Q: The target is a B30.2/SPRY domain-containing protein from Percomorphaceae, with the sequence: MKEKMEYMVSYTPLILNPNTAHPGLILYEGLTTMRVGDRQQLPDNPERFDHLYFALSSKGFDSGKHSWDVEVGDNRGWSLGVLAESDQRKGNIRSGLWGLGYSQGQYYAGSSADPEAALSVDKKYKRIRLNLDWAKGNLSFSDADTGKHIHTFTNTCSEKVFPFFATVIKYPIKLLPAKFSLSVKQNI

The starting minibinder is: MDEIEKAVKAVKKFMRSKGEKVNSFYWIVKVPSEFPDEEDKVFREIIENEDELEEVFRRIFEKIQQ

The predicted pose of the binder on its target:
């Protein structure tokens, strides 16, 4: 008998950690969406960014391979990447950041060790896929729609890292769901 | 309604539609790899009782999210 069902299940691999978010960031939709809004009266706890408009995911990684997709849409001022656990949350000095940014029509890639450099890119990406191979120290960025490669950092991750998400404008960025498929059939 | 609960209901409906003569169901769960040079993860189960469904889904999600 060949009868079976197929079903796609969606799930949320990452959520934003509200205790890390700069007070000018509004987090919503189950902590998967963020945008700039009116500055909130939030605690100045040690893990909260107070200068950079950053938020971290609740999960960090110290092993394995991980992937997450971010919808940036038409947002004209954003950055995505990973931040070392030990890096400072206060001020604008960073020692463990690797990130891809977009500002004023231009893509930039930079880390704390290397100067930010403009990328030669001939299209605007709506959805960005980040792939982290912690053991190899590779963080790569690609177009989530087509798989086209954008940029790769090597020699990353000497300690636990957290995905970071940043925006300076009101247009939201969204952490996208992942999916898996299920096939079920009779065991005749 | 939670996407997991919807999936459980859909599978229960499928299992029930096969009547009392069916002893077990063969499951294949495929998690697409987001890394271009890696194969998808595949989990295979044989399930005899719909009461097992929620626990099976819980185990799958734990493996995917760790």
């Amino acid at each position: 008998m060949k009868e079976k069902m197929e079903y796609m299940v969606s799930y949320t691999p990452l959520i934003l950690n509200p205790n890390t978010a700069h007070p000018g960031l509004i987090l919503y939709e189950g902590l998967t969406t963020m945008r700039v809004g009116d500055r909130q009266q939030l605690p100045d706890n040690p893990e909260r960014f107070d200068h950079l408009y950053f938020a971290l995911s609740s999960k960090g990684f110290d092993s394995g391979k991980h992937s997450w997709d971010v919808e940036v849409g038409d947002n004209r001022g954003w950055s995505l990447g990973v931040l070392a656990e030990s890096d400072q949350r206060k001020g604008n000095i960073r020692s463990g950041l690797w990130g891809l940014g977009y500002s004023q029509g231009q893509y930039y890639a930079g880390s704390s060790a290397d100067p930010e450099a403009a990328l030669s890119v001939d299209k605007k990406y709506k959805r960005i896929r980040l792939n982290l191979d912690w053991a190899k120290g590779n963080l790569s960025f690609s177009d989530a729609d087509t798989g086209k490669h954008i940029h790769t950092f090597t020699n990353t991750c000497s300690e636990k890292v957290f995905p970071f998400f940043a925006t300076v404008i009101k247009y939201p960025i969204k952490l996208l769901p992942a999916k898996f498929s299920l096939s079920v059939k009779q065991n005749i | 309604m939670d996407e997991i609960e919807k999936a459980v209901k859909a599978v229960k409906k499928f299992m029930r539609s096969k009547g009392e003569k069916v002893n077990s169901f063969y499951w294949i769960v495929k998690v697409p790899s987001e890394f271009p040079d890696e194969e998808d993860k595949v989990f295979r189960e044989i399930i005899e009782n719909e009461d097992e469904l929620e626990e099976v889904f819980r185990r799958i999600f734990e493996k995917i999210q760790q």

A: The structures and the effects on binding discussed here all come from computational predictions of the interface, not from measurements.

Q: What does mutating the binder from E to Q at position 34 do?

A: Predicted affinity rises. In this loop, E34 forms a salt bridge with the target's R129, rests against S67 and makes a backbone hydrogen bond to N131. Glutamine gives up the salt bridge, keeps the other contacts and adds a hydrogen bond to the target's S67, which suggests that a neutral polar group suits the site better than a charge. Q34 is carried forward.

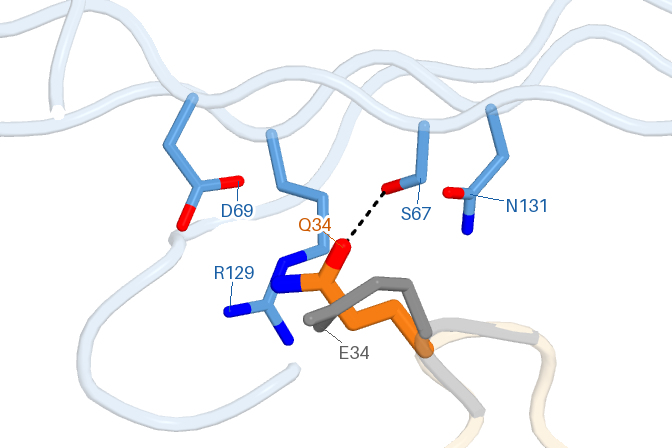
E to Q at position 34, with the old side chain in gray, the new one in orange and target residues S67, D69, R129 and N131 in blue. These views use one predicted model apiece and draw its polar contacts as dashes; the text counts only contacts that most of the models share.

Q: What about I to F at position 4?

A: That is predicted to be neutral. I4, in the first helix, has no consistent contact with the target, whereas phenylalanine reaches the target's V9 and F180. The added hydrophobic contact brings no evident gain, so I4 stays.

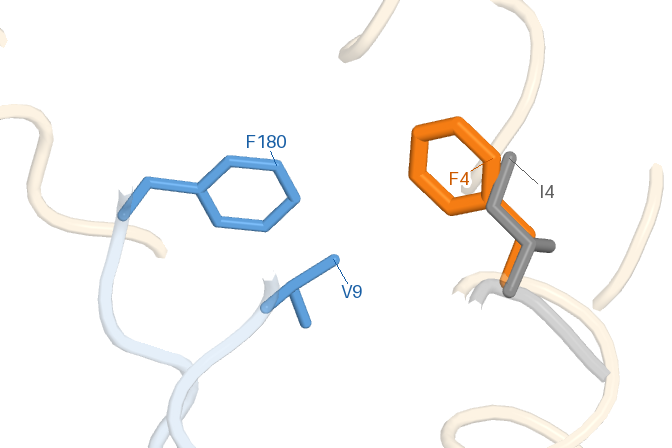
I to F at position 4, beside target residues V9 and F180.

Q: And F to L at position 35?

A: The predicted effect is strongly negative. F35 sits in the binder's loop and lies against the target's K65, H66, N131 and L132. With leucine, the binder cannot be placed reliably on the target. The broad aromatic ring may cover this patch in a way that a smaller, branched side chain cannot.

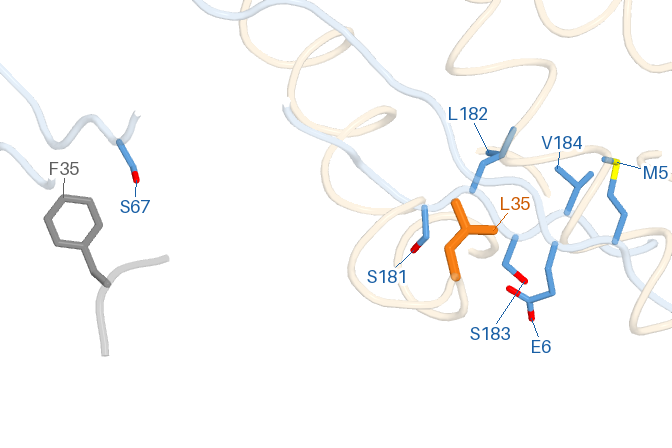
F to L at position 35, overlaid on the earlier design's pose, with target residues including S67, S181 and L182.

Q: Suppose a variant combines F to Y at position 25, Y to N at position 26 and K to N at position 30.

A: Predicted affinity falls sharply. All three lie in the binder's strand, where F25 contacts the target's V184 and Q186, and Y26 and K30 pair backbone to backbone with the target's K185 and S181, respectively. The variant has no dependable bound structure. Asparagine generally favors strands poorly, which could weaken the pairing, but no single mutation can be blamed.

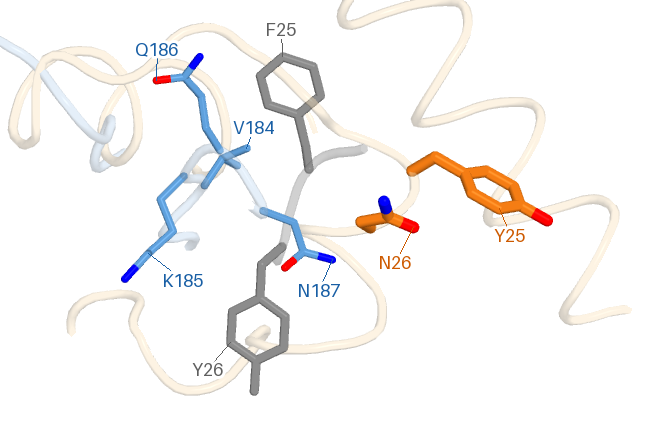
F to Y at position 25 and Y to N at position 26, overlaid on the earlier pose beside target residues V184 to N187.

Q: How about V to F at position 31, F to Q at position 35 and Q to M at position 65?

A: Together they are predicted to be deleterious. In the strand, F31 adds the target's Y11 to the existing contact with F180. In the second helix, M65 turns a glancing contact into packing against the target's Y11 and P13, with a backbone hydrogen bond to K59. Q35 hydrogen-bonds to the target's S67 and N131 but no longer covers K65, H66 or L132, while the binder's Q34 loses its bond to S67 and I64 leaves F180. Losing the F35 ring is a plausible cause, given the leucine result, though it is not isolated here.

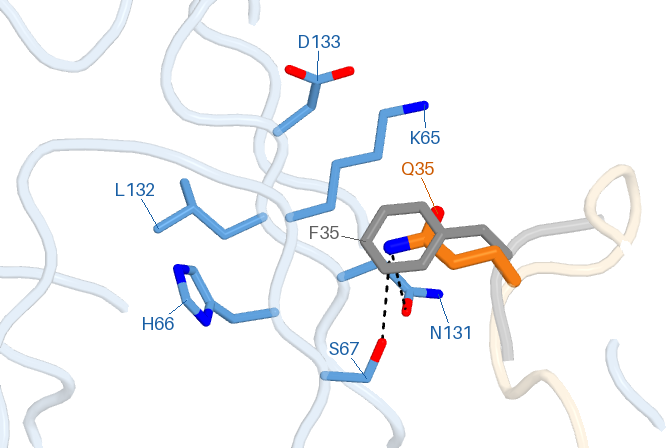
F to Q at position 35, with target residues including K65, H66, S67, N131 and L132.

Q: What happens with A to G at position 7?

A: Predicted affinity is essentially unchanged. A7, in the first helix, rests on the target's Y7, which glycine only grazes, while the binder's F61 picks up the target's V9. The methyl group seems dispensable, but with nothing gained, A7 remains.

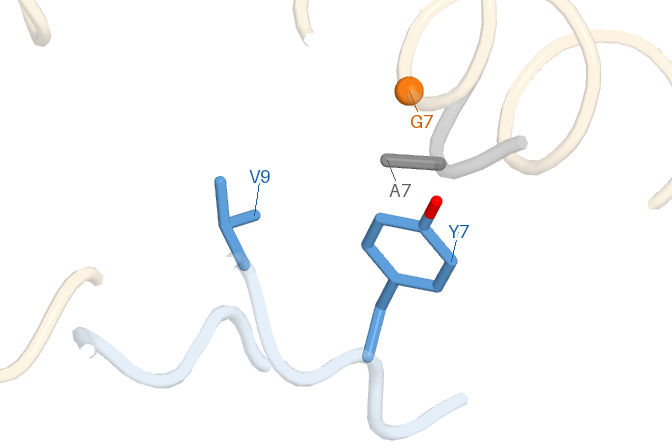
A to G at position 7, near target residues Y7 and V9.

Q: And next door, K to R at position 6?

A: Predicted affinity is much lower. K6 only brushes the target's Y7, and arginine keeps the positive charge, yet no trustworthy complex emerges. The contacts do not explain this result.

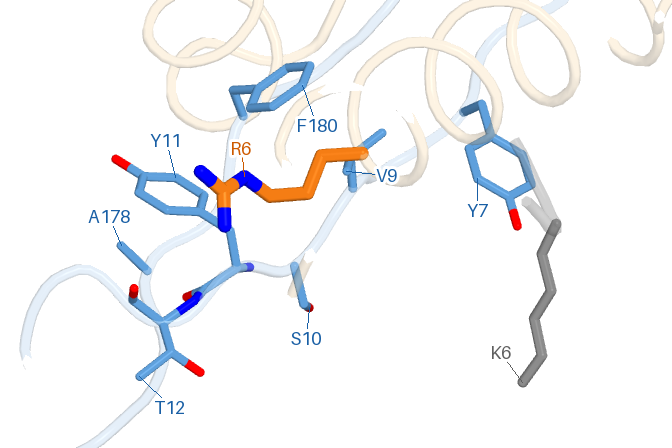
K to R at position 6, overlaid on the earlier pose, with target residues including Y7, V9 and S10.

Q: What comes of F to Y at position 14, K to N at position 30 and E to L at position 52?

A: The combination is predicted to be strongly deleterious, and the binder's placement becomes uncertain. F14, in the first helix, nestles among the target's E3, K4, M5, V184 and K185. The binder's K30 pairs with the target's S181 through its backbone, and E52, in the second helix, makes no lasting contact. An added hydroxyl might fit poorly in the close surroundings of F14, but the other mutations could also contribute.

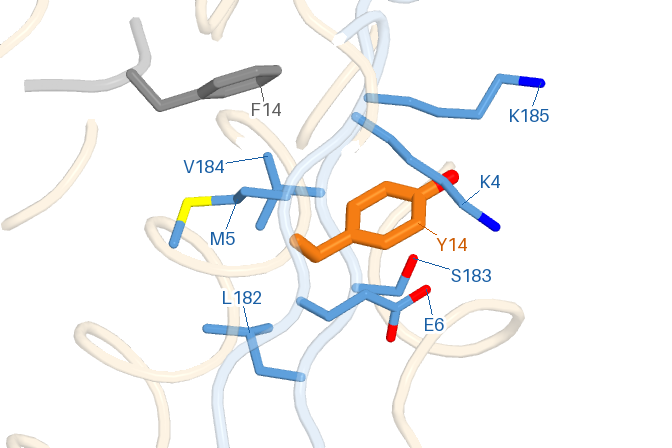
F to Y at position 14, overlaid on the earlier pose, with target residues including K4, M5, V184 and K185.

Q: Consider V to M at position 22, K to R at position 30 and F to L at position 61.

A: Predicted affinity drops steeply. Beforehand, the binder's loop residue V22 touches the target's Q186, K30 pairs with S181, and F61, in the second helix, leans on Y11. The variant's structure is too uncertain to show what replaces these contacts. Lost aromatic packing at position 61 is one possible reason.

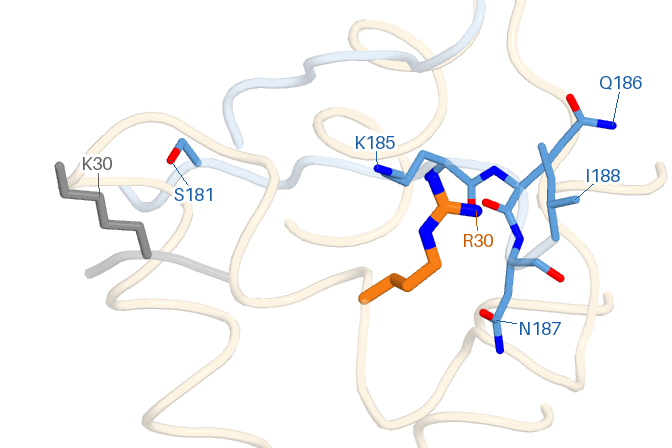
K to R at position 30, overlaid on the earlier pose, with target residues including S181, K185 and Q186.

Q: What does Y to A at position 26 do?

A: Its predicted effect is neutral. Alanine loses the ring's packing against the target's K185 but preserves the backbone hydrogen bond to it. The backbone therefore appears to be what counts at this strand position. The best design so far keeps Y26.

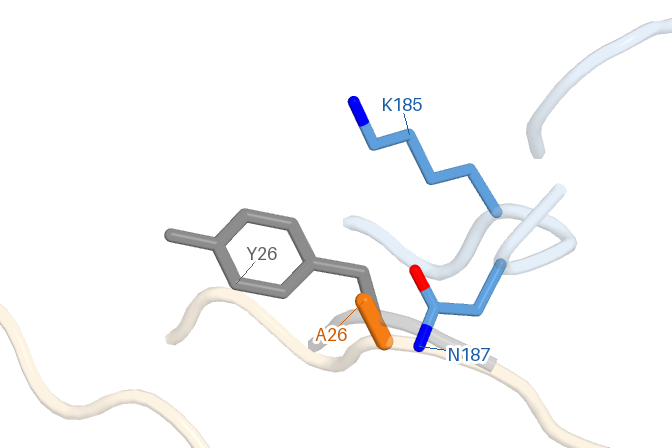
Y to A at position 26, beside target residues K185 and N187.

Q: And Q to S at position 34?

A: Predicted affinity holds steady. Serine is shorter and no longer packs against the target's S67, but it still hydrogen-bonds to it, touches R129 and keeps the backbone bond to N131. That supports the idea that a neutral hydrogen-bonding side chain is enough here. Q34 stays.

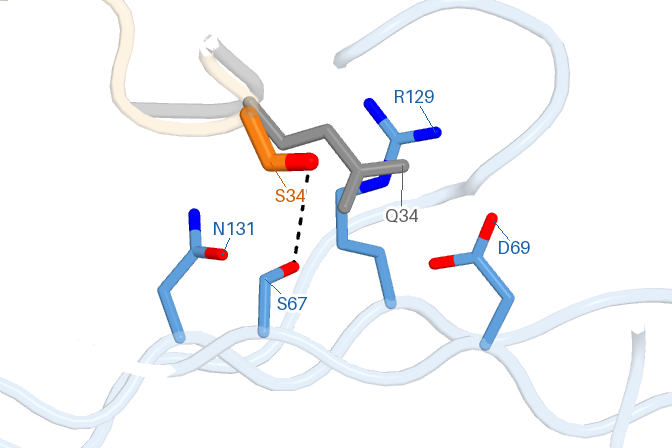
Q to S at position 34, with target residues S67, D69, R129 and N131.

Q: How does Y to W at position 26 fare?

A: It has a large negative predicted effect. Tyrosine pairs with and lies against the target's K185, whereas the tryptophan variant yields no credible binding arrangement. Since alanine is tolerated, the trouble is unlikely to be loss of the tyrosine ring. The bulkier indole may instead obstruct the strand pairing.

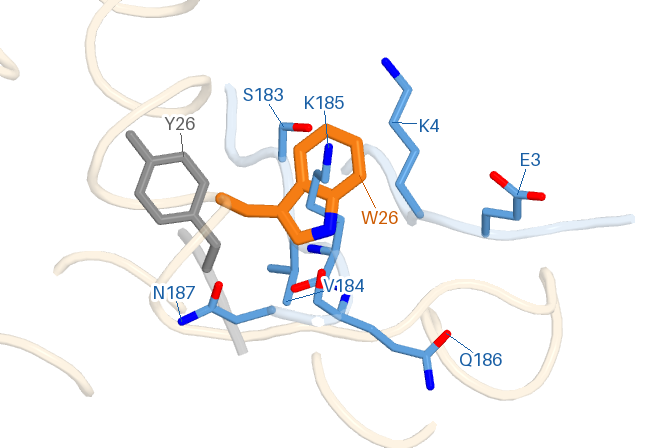
Y to W at position 26, overlaid on the earlier pose, with target residues including S183 to N187.

Q: What about K to Q at position 18?

A: This mutation is predicted to be beneficial. In the best design so far, K18 reaches from the first helix to hydrogen-bond with the backbone of the target's K2, and it also touches Q186. Glutamine keeps the Q186 contact and moves its hydrogen bond there. Its amide can both donate and accept, which may help fasten the helix to the target strand. Q18 is carried forward.

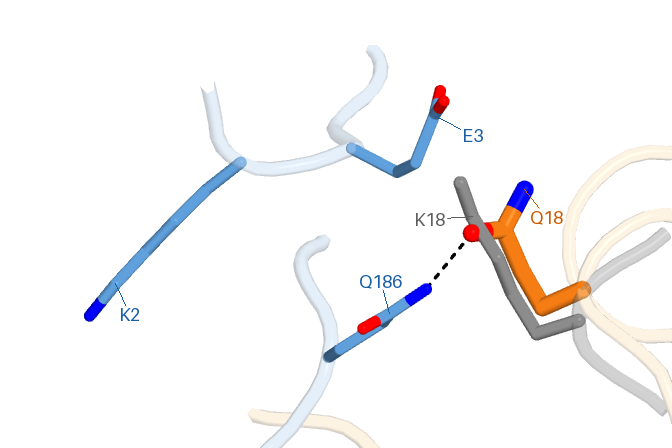
K to Q at position 18, with target residues K2, E3 and Q186.

Q: And W to L at position 27?

A: Predicted affinity is higher. From the binder's strand, W27 contacts the target's L182 and V184. Leucine retains only L182, and the binder's F57 loses touch with the target's F180. These losses do not account for a gain, although a smaller hydrophobic side chain might let the strand settle more comfortably. L27 joins Q18 and Q34.

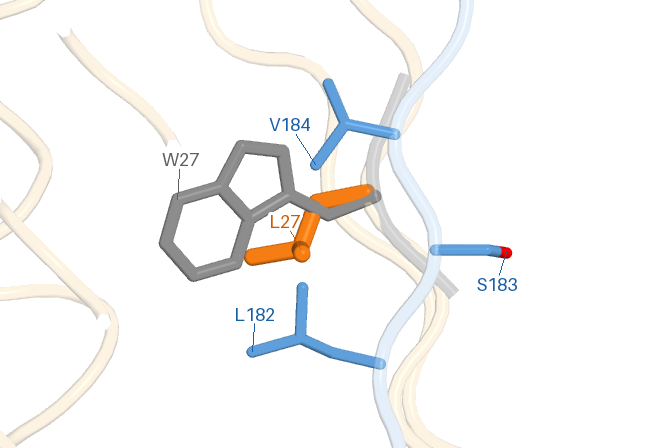
W to L at position 27, beside target residues L182, S183 and V184.

Q: What does K to N at position 30 do by itself?

A: It is predicted to be neutral. Both residues make the same backbone hydrogen bond with the target's S181, so the side chain seems to matter little. This hints that the earlier variants containing N30 suffer from their other mutations, though the background differs. The best design so far is unchanged.

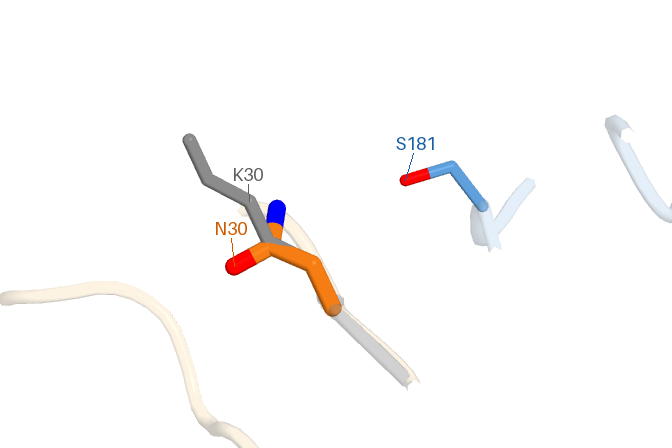
K to N at position 30, opposite target residue S181.

Q: What if F to Y at position 25, K to N at position 30 and F to L at position 57 come together?

A: The predicted effect is positive. Y25 lies along the target's V184, K185 and Q186 just as F25 does, N30 keeps the backbone bond to S181, and L57, in the second helix, still meets L182. Unchanged contacts leave the gain unexplained, and no one mutation can take the credit. All three are carried forward. Their success also casts suspicion on N26 in the earlier variant that shares Y25 and N30.

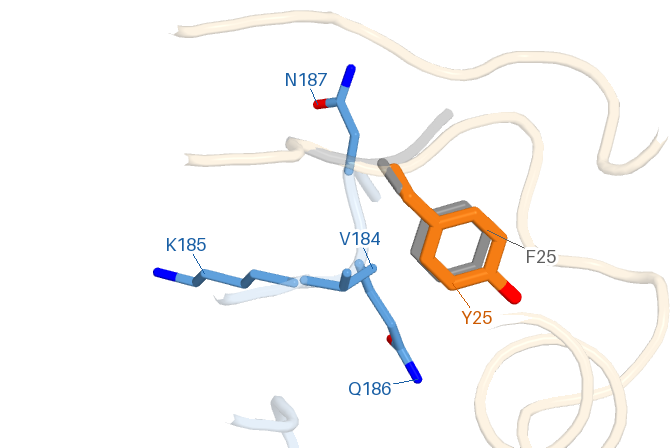
F to Y at position 25, alongside target residues V184 to N187.

Q: How about A to M at position 7, A to G at position 10 and I to V at position 64?

A: Predicted affinity falls. M7 extends beyond the target's Y7 to V9 and L182, while G10 loses Y7 and only skims M5. In the second helix, V64 keeps the target's Y11 and F180, and the binder's Q65 gains Y11. Glycine may loosen the first helix or methionine may crowd it, but these effects cannot be separated.

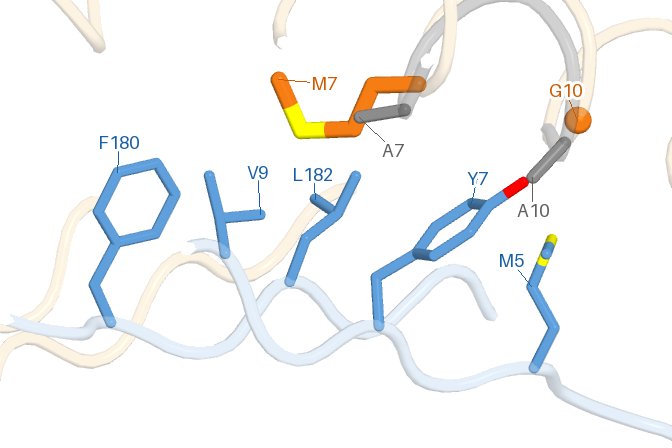
A to M at position 7 and A to G at position 10, with target residues M5, Y7, V9, F180 and L182.

Q: And V to L at position 11, Q to S at position 34 and F to T at position 61?

A: This variant's predicted affinity is lower. In the first helix, L11 adds the target's Y7 and L182 to M5 and V184, and the binder's E3 and I4 gain contacts with the target's S10 and V9. S34 keeps its hydrogen bonds, as it does alone. However, T61 loses the target's Y11 and scarcely reaches F180, and the binder's L27 and V31 come away from L182 and F180. Weaker hydrophobic packing there may outweigh the new contacts, with either T61 or L11 possibly responsible.

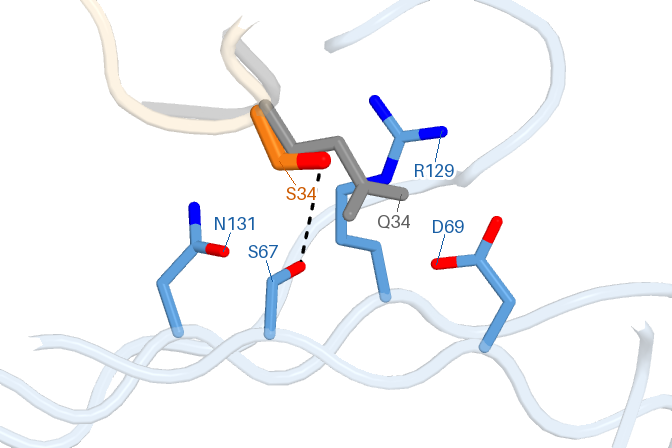
Q to S at position 34 in this variant, with target residues S67, D69, R129 and N131.

Q: Which design is best overall?

A: It is the one carrying Q18, Y25, L27, N30, Q34 and L57. Its predicted affinity is far higher than the starting design's, and its interface is modelled with confidence. The sequence is: MDEIEKAVKAVKKFMRSQGEKVNSYYLIVNVPSQFPDEEDKVFREIIENEDELEEVLRRIFEKIQQ

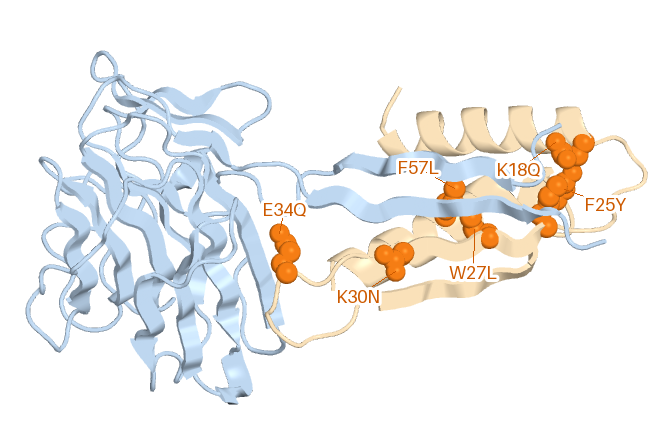
The whole final complex, with the target in pale blue, the binder in pale orange and the side chains that differ from the start as orange spheres.

Q: So what does this target want from a binder?

A: The predictions favor a strand that pairs with the target from S181 to N187, through the backbones of binder positions 24, 26, 28 and 30. Hydrophobic side chains surround that pairing: V11, F14 and Y25 around the target's V184, leucines at 27 and 57 against its L182, and V29, V31, F61 and I64 over its Y11 and F180 patch. Alanines at 7 and 10 suffice against the target's Y7.

They also favor neutral hydrogen-bonding groups, with glutamine at binder position 18 for the target's Q186 and glutamine or serine at 34 for its S67. Phenylalanine is preferred at 35, against the target's K65, H66, N131 and L132.

The predictions argue against replacing the binder's F35, or putting tryptophan at 26 or arginine at 6. Changes to F14 or F61 and asparagine at 26 look risky too, though that evidence comes only from combined mutations. Extra contacts alone do not reliably raise predicted affinity.